Biochemist: The site on this gamma-glutamylcyclotransferase AIG2-like domain-containing protein mixes acidic and basic side chains with exposed hydrophobic ones, largely on loops and strands. How does an antibody Fv cover the greasy parts without stranding a charge? Here are the sequences, numbered sequentially along each chain.

Target: MSKTIVAVYGTLLSGLHNHTLLEMHPDEVKFLGKGLADFYAIMYSAGGFPILSFVEPEYRPVVELYEVGEKTLKLLDQLEGYPGWYDRQERNFIGQTGEKIRAFIYFQNHAQDLDVVPLGDWRKYREGGNR

Starting Fv: VH: EVQLVQSGAEVKKPGASVKVSCKASGYNFTDYFMYWVRQAPGQGLEWIGEIYNDIDYTNFNEKFKSRATLTVDTSTSTAYLELSSLRSEDTAVYYCAREPRPAYWGQGTLVTVSS VL: DIQMTQSPSSLSASVGDRVTITCKASQNINNALAWFQQKPGKAPKGLIRSASRLASGVPSRFSGSGSGTDFTLTISSLQPEDFATYYCQQYYTLYPTFGQGTKVEIK

In silico complex, binder last:
Amino acid sequence: MSKTIVAVYGTLLSGLHNHTLLEMHPDEVKFLGKGLADFYAIMYSAGGFPILSFVEPEYRPVVELYEVGEKTLKLLDQLEGYPGWYDRQERNFIGQTGEKIRAFIYFQNHAQDLDVVPLGDWRKYREGGNR
Amino acid sequence: EVQLVQSGAEVKKPGASVKVSCKASGYNFTDYFMYWVRQAPGQGLEWIGEIYNDIDYTNFNEKFKSRATLTVDTSTSTAYLELSSLRSEDTAVYYCAREPRPAYWGQGTLVTVSS
Amino acid sequence: DIQMTQSPSSLSASVGDRVTITCKASQNINNALAWFQQKPGKAPKGLIRSASRLASGVPSRFSGSGSGTDFTLTISSLQPEDFATYYCQQYYTLYPTFGQGTKVEIK
Repeated sequence: MSKTIVAVYGTLLSGLHNHTLLEMHPDEVKFLGKGLADFYAIMYSAGGFPILSFVEPEYRPVVELYEVGEKTLKLLDQLEGYPGWYDRQERNFIGQTGEKIRAFIYFQNHAQDLDVVPLGDWRKYREGGNR
Repeated sequence: EVQLVQSGAEVKKPGASVKVSCKASGYNFTDYFMYWVRQAPGQGLEWIGEIYNDIDYTNFNEKFKSRATLTVDTSTSTAYLELSSLRSEDTAVYYCAREPRPAYWGQGTLVTVSS
Repeated sequence: DIQMTQSPSSLSASVGDRVTITCKASQNINNALAWFQQKPGKAPKGLIRSASRLASGVPSRFSGSGSGTDFTLTISSLQPEDFATYYCQQYYTLYPTFGQGTKVEIK
């Protein structure tokens, strides 16, 4: 009954290694499509995973939006180390047809002196974007 | 070598429409927003609206919302601004510009609206 | 709408002078502020984003500072090519607005 929408931008993206957490309880998970943040943030690379930070507005992060149930949200919180490592905050996103969607997004504002992920797009950064 | 190359100057009568093109090169066209900004002679900059090429998203300054249309052709990496029901106050140089800020800008397209 | 107010509207300066332009927002915009340079007959050119981050290829004599409502563009040693009109722009909201411009002229 209770549903939560989450926006993912890193290792949880479809086709990436941690995406399986979104597949463990498929009866409570619905893919809502690709989305765009209705806000500016900065994305850093920590090598194997990204860190989203609200400290400096650079890009509108590109995300995937998922409706999730309580079991899945708990798995995501464990992966992200919420509330200790990452925090999560409800923000506005723009869905594929221009609709506004409120979703939780994980972030950490303490990162510094890391490489900036261009465009706020982790998948393209990992692929070495040839442009 | 990001480049935005706009269509040439236009002379229009009041009540007509104009369509300005902006051809992009030197980057992945669908990764970025395209902004449209205008500047009337001797005046400052006025934001018209934006389009995001990867999803079906447009956003407009309320002043232009009823008269402006933004489109893209991803096969040619070209963005378009169409402004209808032209008035003499619409005489301006129209610019396209790319995110992130500071953006790369096109060279401008002068649109003159005169009787 | 967030109103952006620049000061001064114009100034006269000599080559080598330190030039300071201010921009004030009608509400808190954090550091979501860009600066542009425009020469007569030319498109604007981006100088600074996020209040203080120089765009690629912009000379280090340009710097930006501030957060919240009060922002400053500084040219540490004015060069002949720096005579232009300068604009600030907020992008804190998805409805960006520009300052009215500051013209920097030869003294």

Structural biologist: All the structures and binding outcomes here come from computation, not measurement. Each mutant is compared with the reference, the best design so far, which at first is the starting Fv.

Biochemist: What happens with light-chain S to T at position 50 and Y to D at position 91?

Structural biologist: The mutant is a poorer predicted binder. In the reference, S50 in CDR-L2 hydrogen-bonds to target E58 and touches E56, while Y91 in CDR-L3 rests against target Y40 and P57. The mutant has no reliable modelled placement. Another carboxylate near an acidic loop may be unwelcome, but either replacement could be responsible.

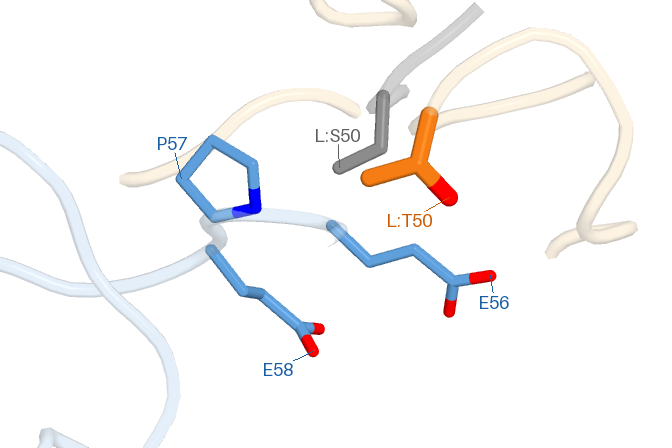
Light-chain S to T at position 50 beside target E56, P57 and E58, with the old side chain gray, the new one orange and the target's residues blue. Here and below, any dashes link polar atoms that lie close in one sampled model; the text follows the consensus of the predictions, so the two can differ.

Biochemist: And heavy-chain Y to F at position 57 with light-chain Y to S at position 95?

Structural biologist: That gives a far poorer predicted binder. Y57 in CDR-H2 lies against target I94, whereas Y95 in CDR-L3 has no lasting target contact. The new pose is too uncertain to interpret. The lost Y57 hydroxyl could matter, or Y95 could be supporting the antibody's own loops.

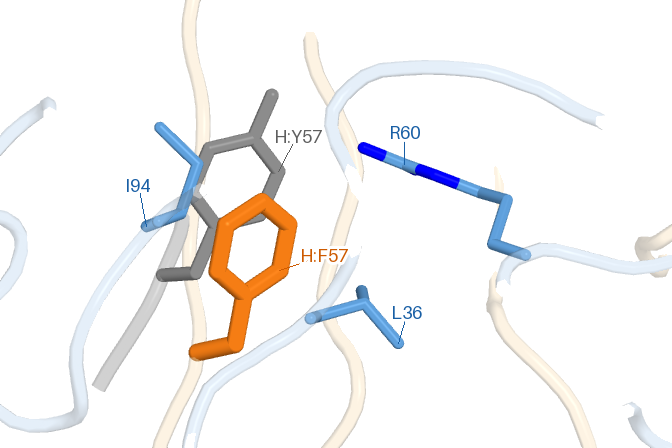
Heavy-chain Y to F at position 57, with target L36, R60 and I94.

Biochemist: How about heavy-chain Y to S at position 57 and R to L at position 101?

Structural biologist: This is a poorer predicted binder, with no dependable pose. Serine removes the ring that meets target I94. R101 in CDR-H3 touches and hydrogen-bonds to target Y40, though it sits near the like charge of target R60. Leucine removes that repulsion but cannot make the side-chain hydrogen bond. Either loss might explain the result.

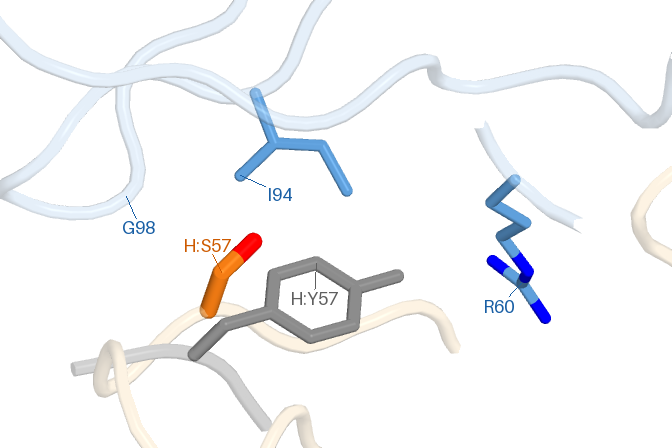
Heavy-chain Y to S at position 57, with target R60, I94 and G98.

Biochemist: What of heavy-chain D to S at position 31 and Y to F at position 52?

Structural biologist: Predicted binding is about the same, so the reference stays. In CDR-H1, D31 touches target L119 and forms a salt bridge with target K124; serine hydrogen-bonds to that lysine instead. Heavy-chain D54 gains a salt bridge to K124, perhaps compensating, although it also nears target D121. In CDR-H2, phenylalanine keeps the tyrosine's contact with target L36.

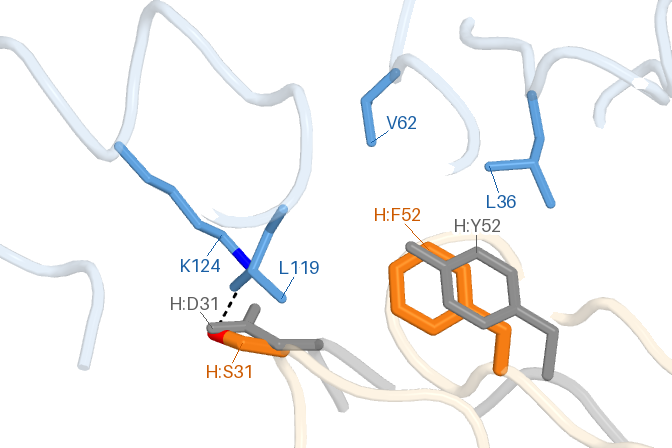
Heavy-chain D to S at position 31 and Y to F at position 52, with target L36, V62, L119 and K124.

Biochemist: And heavy-chain Y to L at position 52 alone?

Structural biologist: Leucine makes it a poorer predicted binder, and its placement is unresolved. Since phenylalanine is tolerated, I infer that the surface around target L36 suits a flat ring better than a shorter, branched hydrophobe.

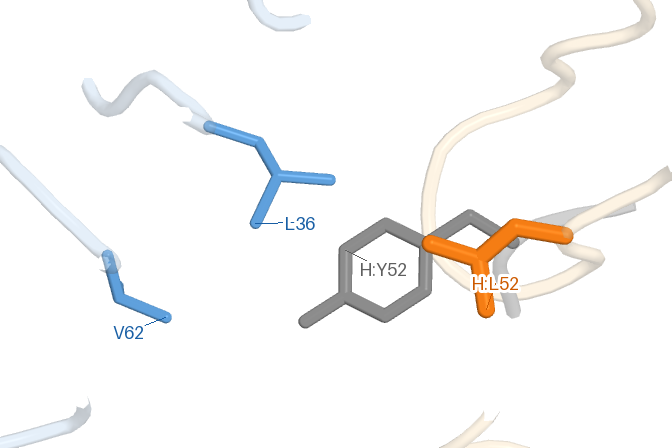
Heavy-chain Y to L at position 52, with target L36 and V62.

Biochemist: Take heavy-chain Y to M at position 32 with light-chain R to Q at position 53.

Structural biologist: A far poorer predicted binder results. Y32 in CDR-H1 leans on target L119, and R53 in CDR-L2 forms salt bridges with target E56 and E58. Methionine lacks the ring and glutamine lacks the charge. Both losses are plausible causes, and there is no trustworthy pose to inspect.

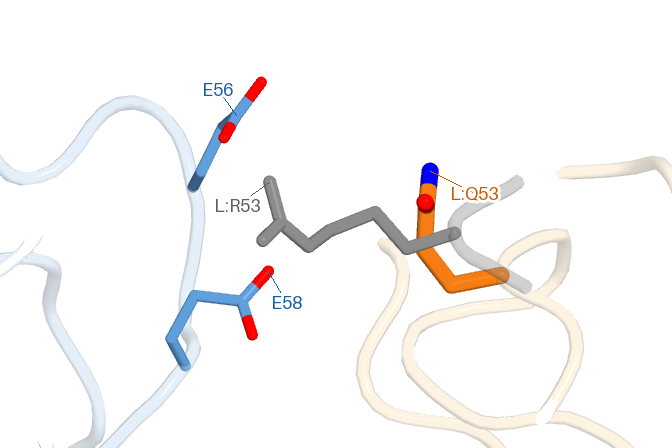
Light-chain R to Q at position 53, with target E56 and E58.

Biochemist: What about heavy-chain F to V at position 33 and light-chain L to A at position 94?

Structural biologist: This pair yields a far poorer predicted binder. F33 in CDR-H1 contacts target L36 and R60, and L94 in CDR-L3 contacts target D38, Y40 and R60. Shrinking two neighbours of R60 together may leave a gap, but the mutant's arrangement is uncertain and neither replacement can be singled out.

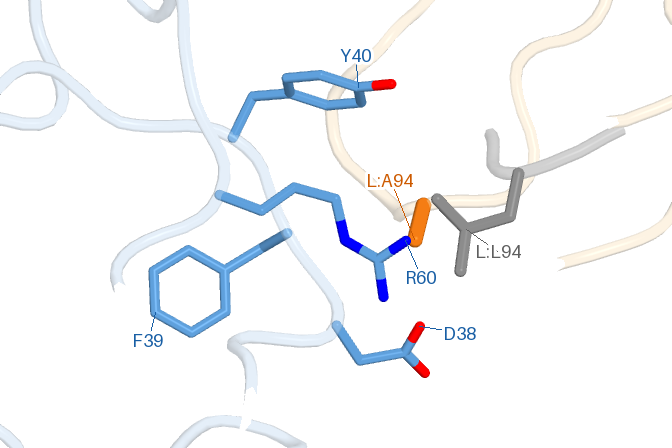
Light-chain L to A at position 94, with target D38, F39, Y40 and R60.

Biochemist: And light-chain Y to T at position 91?

Structural biologist: It is neither a better nor a poorer predicted binder. The tyrosine meets target Y40 and P57, while threonine only grazes Y40, and heavy-chain Y35 loses its hydrogen bond to target R60. The ring seems dispensable, which suggests that the earlier mutant with aspartate here suffers from its charge or from the accompanying replacement.

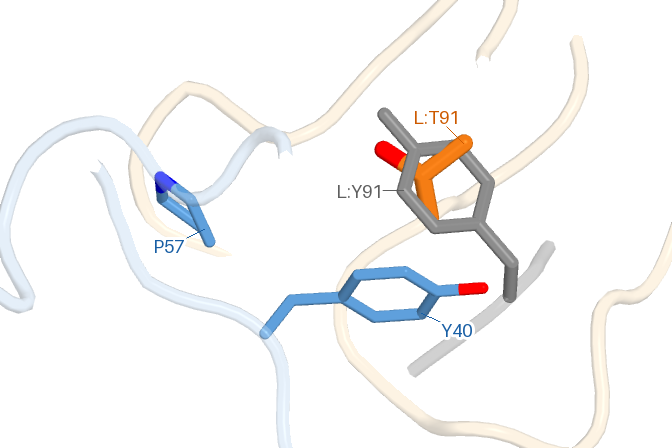
Light-chain Y to T at position 91, with target Y40 and P57.

Biochemist: What does light-chain L to S at position 94 do?

Structural biologist: It produces a far better predicted binder, which becomes the reference. Where leucine only presses against target D38, Y40 and R60, serine hydrogen-bonds to D38 and R60, and its backbone also bonds to D38. The pose shifts too. Heavy-chain Y52 trades its contact with target L36 for a hydrogen bond to target D121, the heavy-chain T30 backbone reaches target K124, and heavy-chain D54 gives up its salt bridge with target K34. A smaller residue probably allows a closer fit against this charged patch.

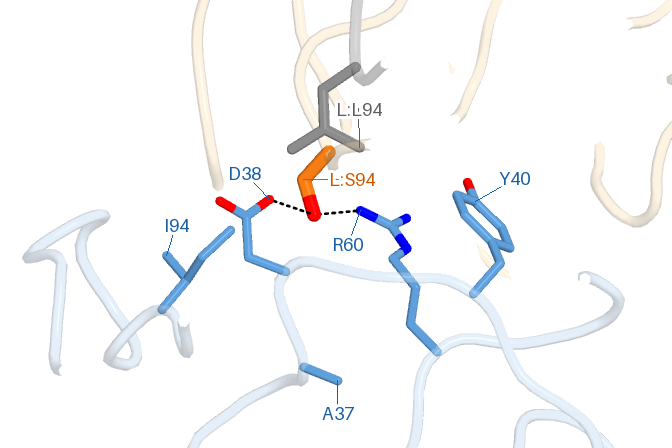
Light-chain L to S at position 94, with target A37, D38, Y40, R60 and I94.

Biochemist: How do heavy-chain D to E at position 54 and T to R at position 58 fare?

Structural biologist: The mutant is a better predicted binder and takes over as the reference. Both positions are in CDR-H2. D54 now pairs with target K124 but lies near target D121; the longer glutamate keeps the salt bridge without that repulsion. T58 makes a backbone-to-backbone hydrogen bond with target Q96, and arginine adds another with G98, so its charge has no evident role. Heavy-chain I55, Y57 and N59 gain contacts with target G35, G95 and I94, respectively. The loop seems better seated, though the credit cannot be divided.

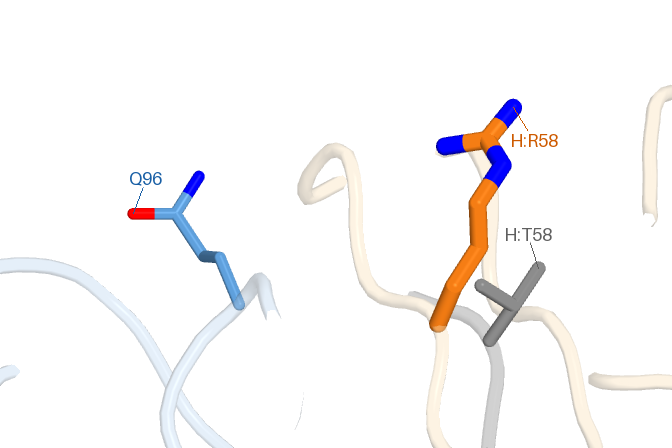
Heavy-chain T to R at position 58, with target Q96.

Biochemist: And heavy-chain F to I at position 33 with light-chain A to L at position 32?

Structural biologist: Together they make a better predicted binder, the new reference. F33 lies against target R60, whereas isoleucine meets target L36, a natural hydrophobic partner. In CDR-L1, leucine keeps alanine's contact with target P57, while light-chain N31, S50 and Y91 lose theirs. The larger side chain may cover the proline by itself, but either replacement could drive the gain.

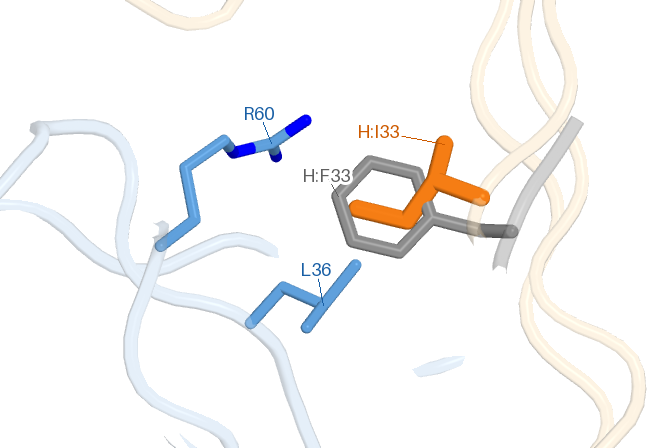
Heavy-chain F to I at position 33, with target L36 and R60.

Biochemist: What about heavy-chain N to T at position 28 and light-chain L to V at position 33?

Structural biologist: Predicted binding hardly changes, and the reference stands. These positions, in CDR-H1 and CDR-L1, have no persistent target contact before or after.

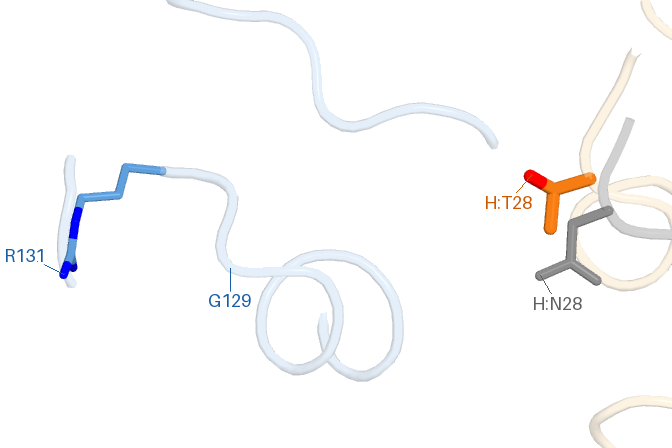
Heavy-chain N to T at position 28, with target G129 and R131.

Biochemist: And heavy-chain E to K at position 54 with light-chain S to A at position 94?

Structural biologist: This is an equally good predicted binder, so neither replacement is kept. Reversing the charge swaps the salt bridge with target K124 for one with target D121, while heavy-chain Y52 loses its bond to D121. Alanine lacks serine's side-chain hydrogen bond to target D38, but touches that residue and bonds to it through the backbone. Small size may therefore matter more than the hydroxyl. That casts suspicion on heavy-chain V33 in the earlier alanine mutant, although the background differs.

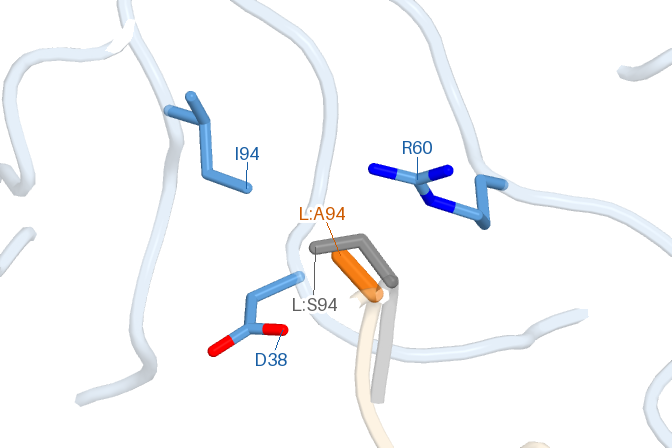
Light-chain S to A at position 94, with target D38, R60 and I94.

Biochemist: What follows from heavy-chain N to A at position 53?

Structural biologist: The mutant is a comparable predicted binder. Although this position is in CDR-H2, neither side chain steadily engages the target. The reference is unchanged.

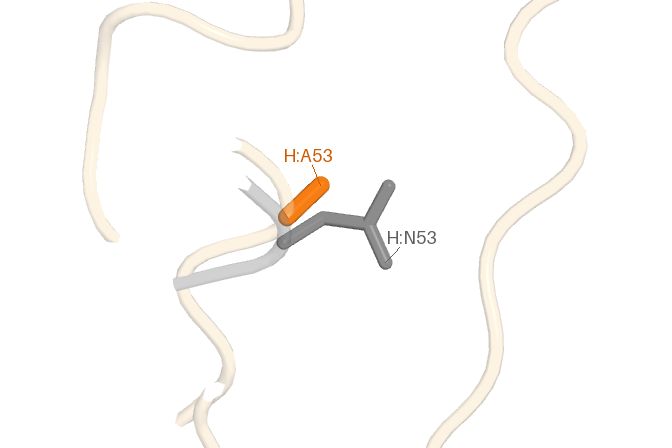
Heavy-chain N to A at position 53, with no target residue close enough to be drawn.

Biochemist: And heavy-chain N to T at position 28 by itself?

Structural biologist: As a predicted binder it is about level with the reference, which stays. Neither residue holds a target contact. The heavy-chain T30 backbone gains a hydrogen bond to target K124, without evident benefit.

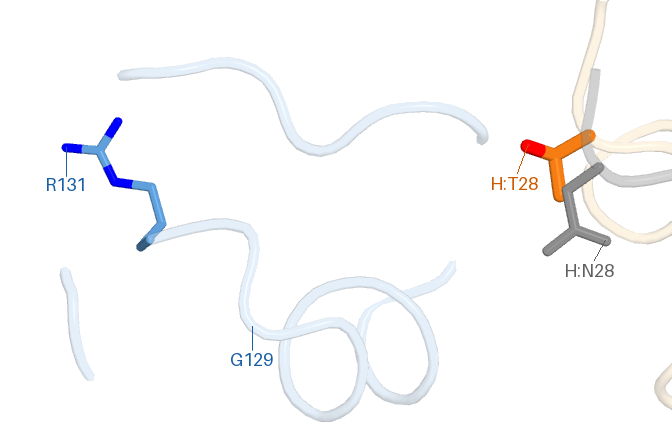
Heavy-chain N to T at position 28, with target G129 and R131.

Biochemist: What about heavy-chain Y to F at position 32 and Y to S at position 52?

Structural biologist: That mutant is a far poorer predicted binder and is set aside. Phenylalanine preserves the contact with target L119. Y52, however, now touches target L36 and V62 and hydrogen-bonds to target D121, and serine does none of this. Heavy-chain I55 also loses target G35 and V62, and heavy-chain Y57 loses a hydrogen bond to target R60. A regained salt bridge from heavy-chain E99 to R60 does not compensate. Losing the ring at position 52 is the likelier cause, consistent with the leucine result, though it is not isolated here.

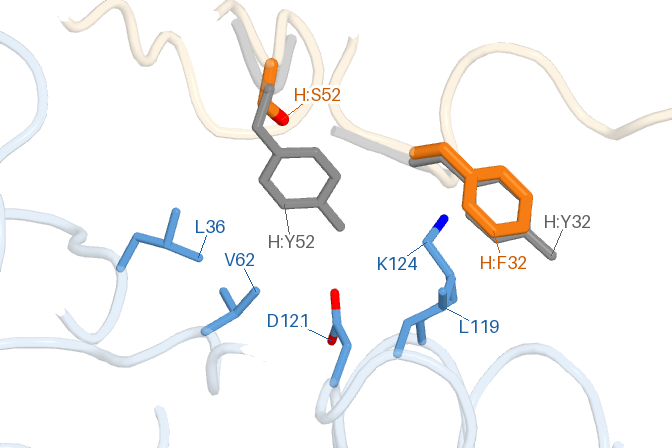
Heavy-chain Y to S at position 52 and Y to F at position 32, with target L36, V62, L119, D121 and K124.

Biochemist: Which design is best overall?

Structural biologist: The one carrying heavy-chain I33, E54 and R58 with light-chain L32 and S94. It is a far better predicted binder than the starting Fv, and its interface is modelled with confidence.

Final Fv: VH: EVQLVQSGAEVKKPGASVKVSCKASGYNFTDYIMYWVRQAPGQGLEWIGEIYNEIDYRNFNEKFKSRATLTVDTSTSTAYLELSSLRSEDTAVYYCAREPRPAYWGQGTLVTVSS VL: DIQMTQSPSSLSASVGDRVTITCKASQNINNLLAWFQQKPGKAPKGLIRSASRLASGVPSRFSGSGSGTDFTLTISSLQPEDFATYYCQQYYTSYPTFGQGTKVEIK

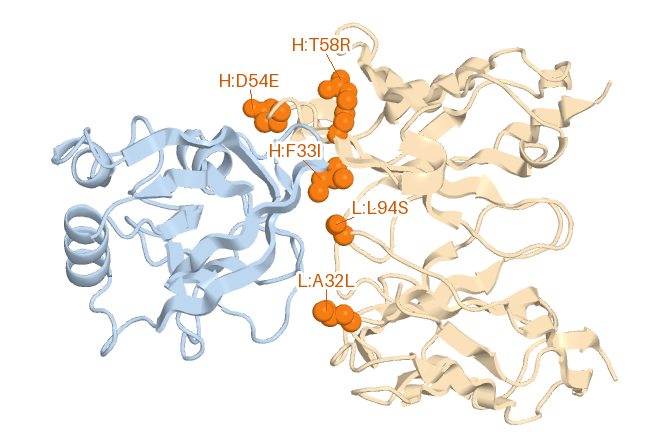
The whole final complex, with the target pale blue, the binder pale orange and the side chains that differ from the start as orange spheres.

Biochemist: So what does this target want from a binder?

Structural biologist: The predictions favor a small residue at light-chain 94 beside target D38, and an aromatic ring at heavy-chain 52 against target L36 and V62. With support only from paired replacements, they favor isoleucine at heavy-chain 33 against target L36, leucine at light-chain 32 over target P57, and a long charged side chain at heavy-chain 54, where target K124 and D121 offer a partner for either sign. Heavy-chain 55 to 59 supply a close fit along the target strands, including Y57 against I94 and backbone bonds from position 58.

The modelled interface also pairs heavy-chain E50 with target R60, heavy-chain D31 with target K124, and light-chain R49 and R53 with target E58. Heavy-chain E99 and R101 hydrogen-bond to target Y40, and heavy-chain Y32 covers target L119. The predictions argue against leucine at light-chain 94 and against removing the ring at heavy-chain 52. More tentatively, they discourage replacing heavy-chain Y57, neutralizing light-chain R53, or bringing another acid near the target's E56 and E58 loop.